Biochemist: A lone phenylalanine stands out among the histidines at this site on bacterial 6-carboxy-5,6,7,8-tetrahydropterin synthase.

The target sequence is: MPIVKLNCIVTFAASHFLTKYKGKCENLHGHNYKLVITIEDTVKENGMAIDFKDIKQIAEDKVLKIVDHRHLNDIIDNPSAENLAVWVWDKLKNDLPLIKLTVFETEDYYCEYEGK

The starting minibinder, 93 residues long, is: GLEKLLKFLEELIEEYKKESEDVAEQLNNYIKFLVEGGFEDKDEKLLESFKSFVKYFLKTEEFKEFEKEHKEDAKKFKKKLKKFVEELEKEFQ

A model of the two together, with the target as the first chain:
């Protein structure tokens, strides 16, 4: 039975307070984050791997309900894109056969995490 | 809801921007987040967001500098924030 990689994309709005050198100009940053959840699964006899709706529901229940429209500082210490990726991995790793998480803070800036 | 909060934040910017451009910029950054984040007018997350924003905002170096240089203005500013939090809380009861 074939092995495939599935990518589920979800988005959420969140902000964080970061202190730049001397605390100027960059204290509050709001983003529309994009989260790409990459899993590995087999194509079953019905021609399908894990249902996309199930991946999305797990992401909604375990991640988005917690972070969406929030200030990430209330949830994650030092909420960089890197630390957010690690946090999301820990929330999903027992529910999905994860191989990668990709967190876009902007279209041009993203972090990939593979669980190591 | 959201419209009242945006109007309140804009009025604070106009009132205090001469005393601290950095404080005004932080308020503007929050306005951008509220607008771009797609908050709904009656979303209970809005109240939580604003209360949390106020908590972190008052700890910033920009606000501490404003408070040091413009003590009475900062006192009035904090009073306005507290009063508006109370007004929002009543909307979500």
């Amino acid at each position: 039975m074939p092995i495939v990689k599935l990518n589920c994309i979800v988005t959420f709005a969140a902000s964080h307070f970061l202190t730049k050198y001397k605390g100027k100009c960059e204290n509050l940053h709001g983003h529309n984050y994009k989260l790409v959840i990459t899993i590995e699964d087999t194509v079953k006899e019905n021609g399908m791997a894990i249902d996309f709706k199930d991946i999305k529901q797990i992401a909604e229940d375990k991640v988005l309900k917690i972070v969406d429209h929030r200030h990430l500082n209330d949830i994650i210490d030092n909420p960089s894109a890197e630390n957010l990726a690690v946090w999301v991995w820990d929330k999903l790793k027992n529910d999905l056969p994860l191989i990668k998480l990709t967190v876009f803070e902007t279209e041009d800036y993203y972090c990939e995490y593979e669980g190591k | 809801g959201l419209e009242k909060l945006l109007k309140f934040l804009e009025e604070l910017i106009e009132e205090y921007k001469k005393e601290s451009e950095d404080v005004a910029e932080q308020l503007n950054n929050y306005i951008k987040f509220l607008v771009e984040g797609g908050f709904e007018d009656k979303d209970e997350k809005l109240l939580e967001s604003f209360k949390s924003f106020v908590k972190y905002f008052l700890k910033t170096e920009e606000f501490k500098e404003f408070e040091k240089e413009h003590k009475e203005d900062a006192k009035k500013f904090k009073k306005k924030l507290k009063k508006f939090v109370e007004e929002l809380e009543k909307e979500f009861q």

How do they meet?

Structural biologist: That phenylalanine is target F17, on a strand. The binder, mainly through helices 2 and 3, rests against it and the target's loop residues L28, H69 and H71. All the structures and outcomes here are computational predictions about the interface, not measurements.

Biochemist: What does the first candidate, N29Y, do?

Structural biologist: N29Y is predicted to weaken binding greatly. Binder N29, on helix 2, lies against target L28, and with tyrosine there the binder cannot be placed reliably. The ring may be too large for the space.

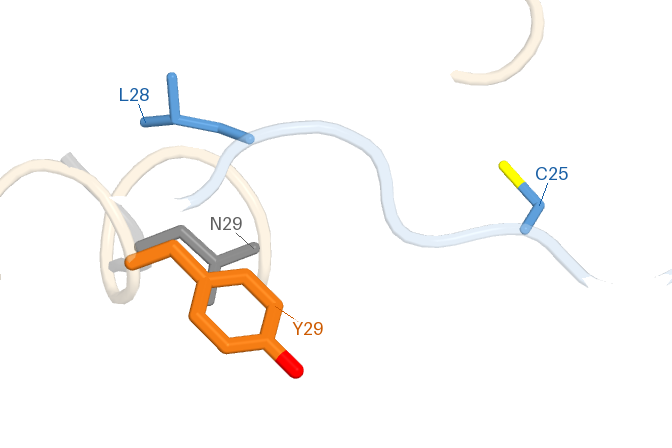
N29Y beside target C25 and L28, with the old side chain gray, the new one orange and target residues blue. In every panel, a dashed line is a polar contact in that particular model; the text goes by what most predictions agree on, which may be fewer bonds.

Biochemist: And F33V, on the same helix?

Structural biologist: Computed binding goes down sharply. Binder F33 spreads across target A13, A14, S15, G30 and H71, while the valine version has no dependable bound arrangement. A short, branched side chain probably cannot cover those small residues as a flat ring does.

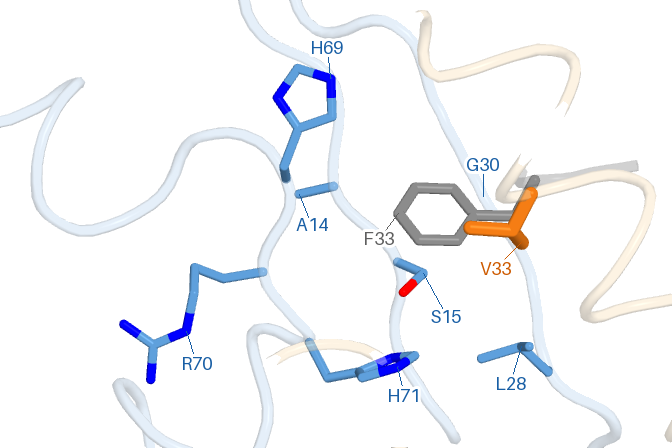
F33V with target A14, S15, G30 and H71.

Biochemist: What about F53Y?

Structural biologist: Predicted binding is reduced. Binder F53, on helix 3, nestles against target F17 and L28. The tyrosine's contacts are uncertain, but its hydroxyl may be poorly accommodated between such nonpolar neighbours.

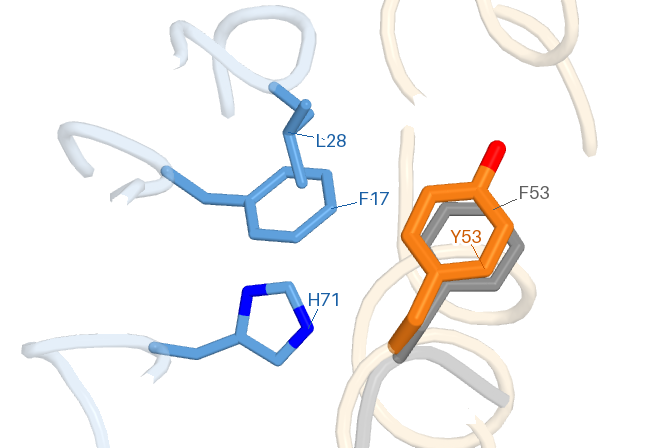
F53Y with target F17, L28 and H71.

Biochemist: How does S49N fare?

Structural biologist: The modelled interface improves, making this the current lead. Binder S49, on helix 3, hydrogen-bonds to target H71. Asparagine instead bonds to target S15 and the backbone of H69 and R70, so its amide, both donor and acceptor, seems suited to bridging strand and loop. Binder Y56 also gains contact with target H71, as binder Y30 and F33 lose theirs.

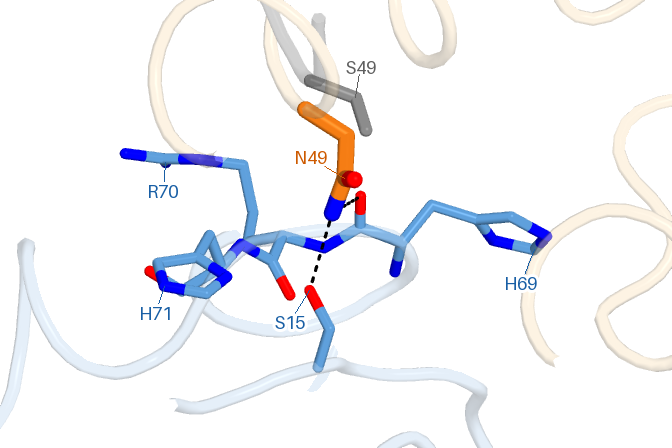
S49N with target S15, H69, R70 and H71.

Biochemist: Building on that, what about G37Q+N49Q?

Structural biologist: The pair is expected to reduce affinity substantially. In the current lead, binder G37 bonds through its backbone to target H69, and binder N49 forms that bridge. The edited complex is too uncertain to read. Either longer side chain might crowd the target loop, but their effects cannot be separated.

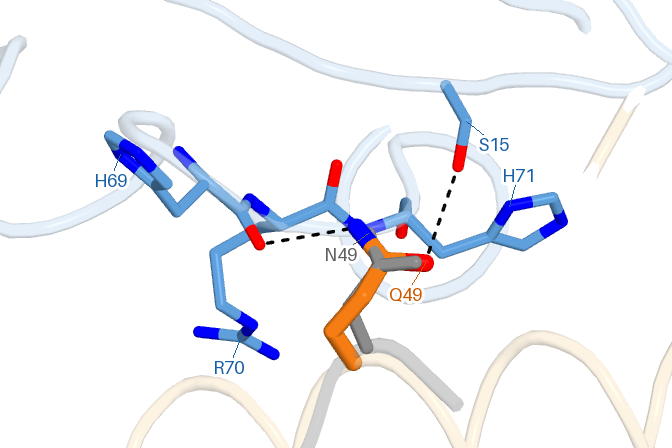
The N49Q edit with target S15, H69, R70 and H71.

Biochemist: What happens with E36H+F39Q?

Structural biologist: The modelled interface deteriorates badly. Beforehand, the backbone of binder E36 bonds to target N32, and F39, in a binder loop, leans on target H69. Afterwards, no trustworthy placement emerges. Losing the aromatic contact is a plausible cause, though the new histidine could contribute.

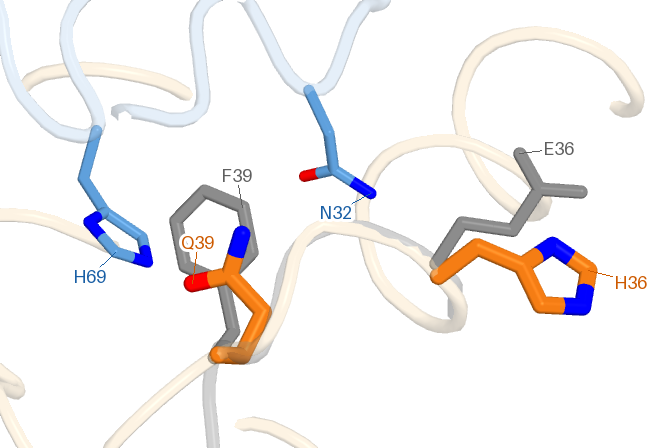
E36H+F39Q with target N32 and H69.

Biochemist: And K42S, in that binder loop?

Structural biologist: K42S is predicted to weaken binding. The lysine lies against target H69, whereas serine, probably too short, keeps no lasting contact. Binder E48 also loses its packing and salt bridge with target R70, although binder K45 gains a salt bridge to target D68.

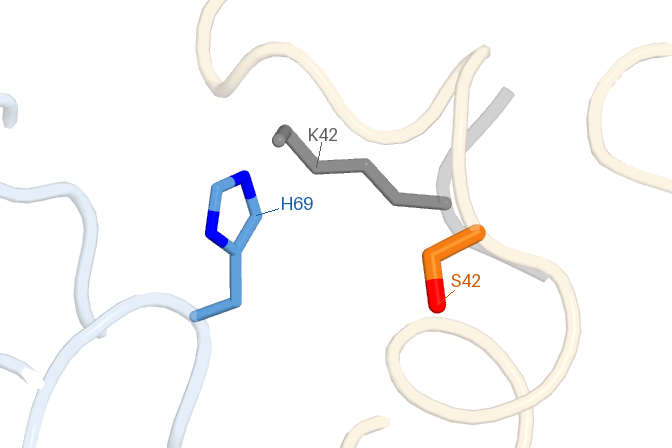
K42S with target H69.

Biochemist: What does Q26N do on helix 2?

Structural biologist: Predicted binding is essentially unchanged, so the edit is not kept. Binder Q26 touches and hydrogen-bonds to target N27, and bonds to the backbone of target E26 and L28. The shorter asparagine retains only the L28 bond. Binder N29 gains its own bond to that backbone, which may compensate.

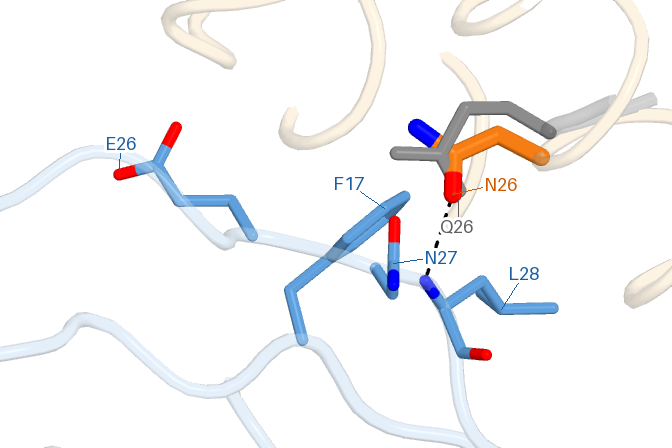
Q26N with target F17, E26, N27 and L28.

Biochemist: How about Y30F+S52N?

Structural biologist: Computed binding drops steeply. Binder Y30 rests on target L28, while binder S52 sits against target H71 and hydrogen-bonds to D74. This candidate gives no reliable geometry, so the cause could be the missing tyrosine hydroxyl, the extra bulk at 52, or both.

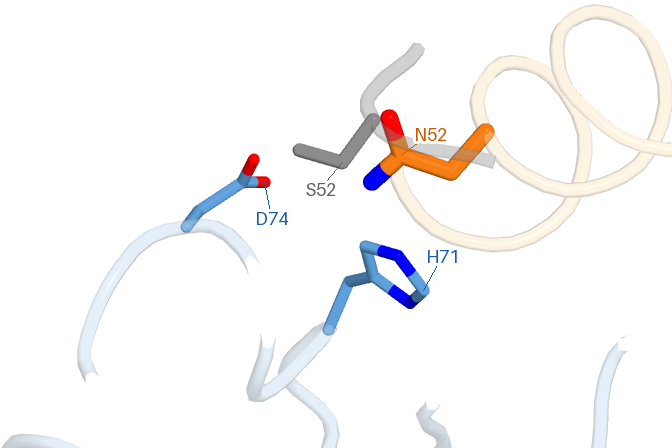
The S52N edit with target H71 and D74.

Biochemist: And E36T+K59M?

Structural biologist: Computed binding stays about level. Threonine at binder position 36 preserves the backbone bond to target N32. Binder K59, on helix 3, only grazes target E26, and methionine finds no consistent partner. A salt bridge from binder E61 to target K20 disappears at little apparent cost. Neither edit carries forward.

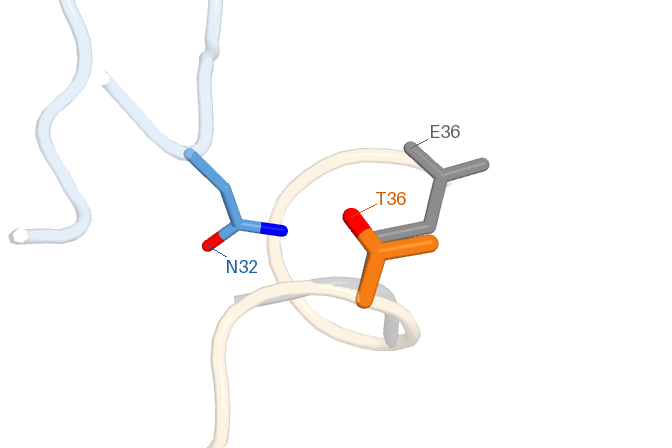
The E36T edit with target N32.

Biochemist: What about E36N alone?

Structural biologist: Expected affinity is much the same, and the current lead stands. The bond to target N32 persists, presumably because it uses the binder's main chain and does not need the glutamate's charge.

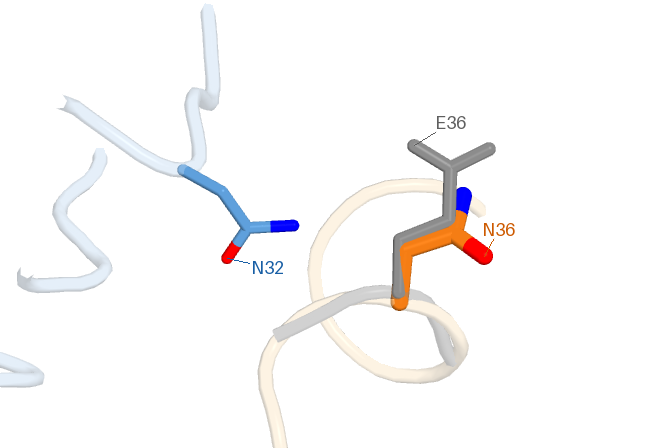
E36N with target N32.

Biochemist: What comes of T60E, in the loop after helix 3?

Structural biologist: Predicted binding hardly moves, so threonine stays. Glutamate lies against target F17 as threonine does, perhaps using its methylene groups. Binder Q26 loses its packing against target N27 and its bonds to the backbone of E26 and L28, and the contacts do not explain why that costs so little.

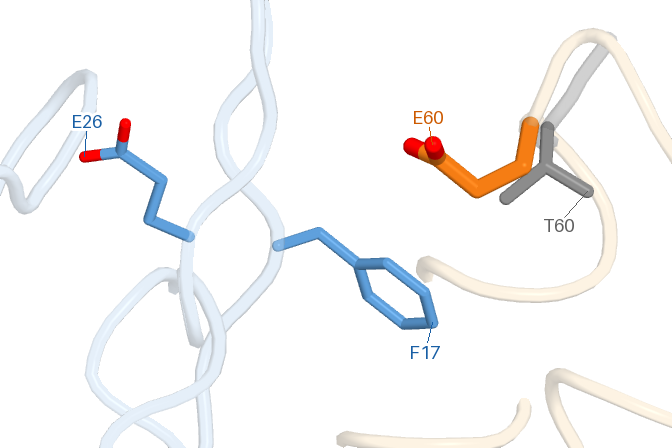
T60E with target F17 and E26.

Biochemist: And the nonpolar substitution E36L?

Structural biologist: The modelled interface is about as good as before, and the edit is left behind. Leucine also keeps the backbone bond to target N32, suggesting that this binder position tolerates quite different side chains.

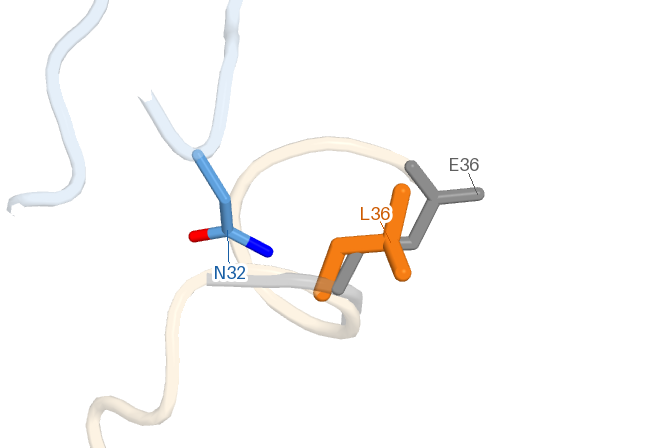
E36L with target N32.

Biochemist: What does G37A+T60I do?

Structural biologist: It is predicted to strengthen binding, and both edits join S49N in the current lead. Binder A37 keeps the backbone bond to target H69, and binder I60 still meets target F17. Alanine may steady helix 2, and isoleucine may suit the aromatic ring better, but neither is isolated. The gain comes despite binder Q26 losing its bond to target E26, and binder E61 its salt bridge to target K20.

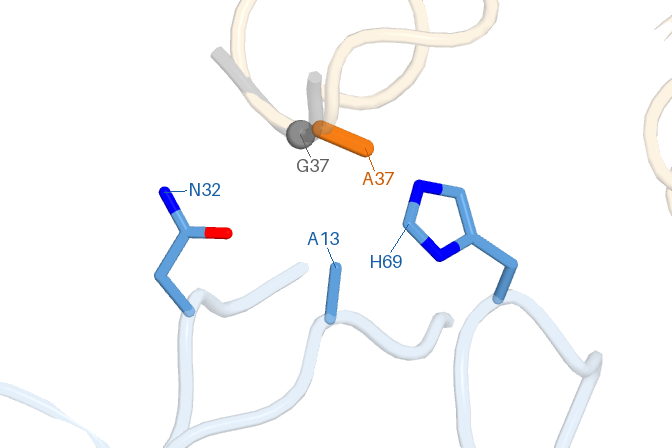
The G37A edit with target A13, N32 and H69.

Biochemist: From there, how does A37N+F39G fare?

Structural biologist: Predicted binding is greatly reduced. Binder N37 keeps the backbone bond to target H69 and reaches A13, but glycine at 39 gives up the ring's contact with H69. Backbone bonds from binder E36 to target N32 and binder G38 to target H69 also vanish. Binder K45 trades its bond to the target D68 backbone for a salt bridge, while binder L46 and N49 gain contact with target H69 and H71, respectively. A looser binder loop might outweigh those gains, though either edit could be responsible.

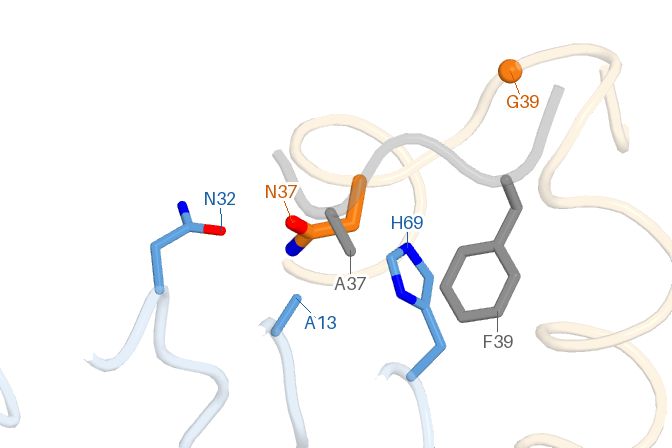
A37N+F39G with target A13, N32 and H69.

Biochemist: What about Q26N+E62Q?

Structural biologist: This pair is expected to enhance affinity, and both edits are kept. Binder N26 holds the glutamine's contacts with target N27 and L28. On helix 4, binder E62 merely brushes target E26, whereas Q62 hydrogen-bonds to target N27. Binder N29 gains a bond to the target L28 backbone, and binder G38 and K42 let go of target H69. Since Q26N alone changes little, removing a negative charge near target E26 and adding a hydrogen bond may be what helps, but that comparison involves an earlier lead.

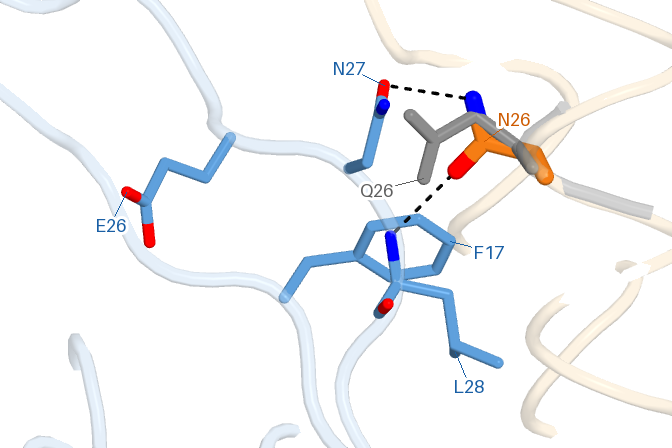
The Q26N edit with target F17, E26, N27 and L28.

Biochemist: And E61D, also on helix 4?

Structural biologist: Computed binding goes up, and the edit is retained. Binder E61 has no persistent target contact in the current lead, and the shorter aspartate only skims target G23, K24 and C25. Such faint contacts do not explain the gain.

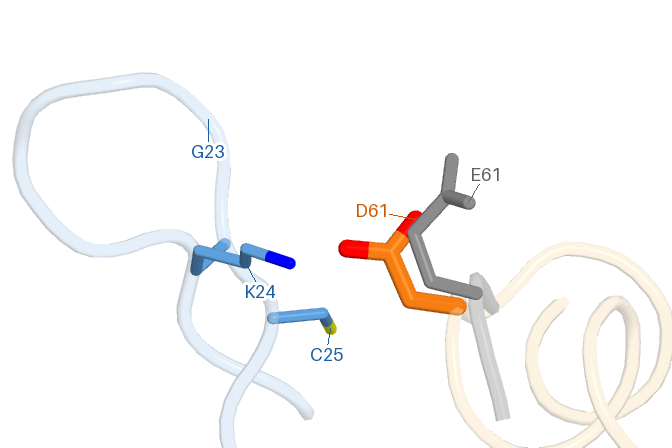
E61D with target G23, K24 and C25.

Biochemist: Which design comes out best overall?

Structural biologist: The one carrying Q26N+G37A+S49N+T60I+E61D+E62Q. Its predicted binding is far better than that of the starting design, and its interface is modelled with confidence.

Its sequence is: GLEKLLKFLEELIEEYKKESEDVAENLNNYIKFLVEAGFEDKDEKLLENFKSFVKYFLKIDQFKEFEKEHKEDAKKFKKKLKKFVEELEKEFQ

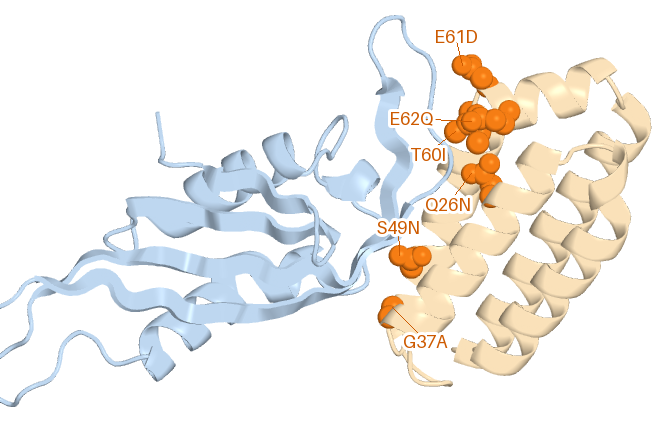
The whole final complex, with the target pale blue, the binder pale orange and side chains that differ from the start as orange spheres.

Biochemist: So what does this target want from a binder?

Structural biologist: The predictions favor an aromatic centre. Binder F33 covers target A13 to S15 and G30, binder F53 meets target F17 and L28, and binder F39 rests on target H69. Binder Y56, never varied, adds contacts with target F17, H71, N73 and D74.

Around that centre, they favor well-placed amides: binder N49 bridging target S15 and the H69 and R70 backbone, and binder N26, N29 and Q62 along the target loop from C25 to L28. Binder S52 and K55 give target D74 a hydroxyl and a positive charge as partners. A small alanine at binder position 37 and a nonpolar isoleucine at 60 are favored as a pair, as is aspartate at 61 on its own, while position 36 binds through its backbone and accepts several side chains.

On the binder, the predictions argue against a bulky ring at 29, shrinking F33, adding a hydroxyl to F53 or shortening K42 to serine. With less certainty, because the edits come in pairs, they also disfavor removing the ring at 39, placing an amide side chain at 37, lengthening N49, or combining Y30F with S52N.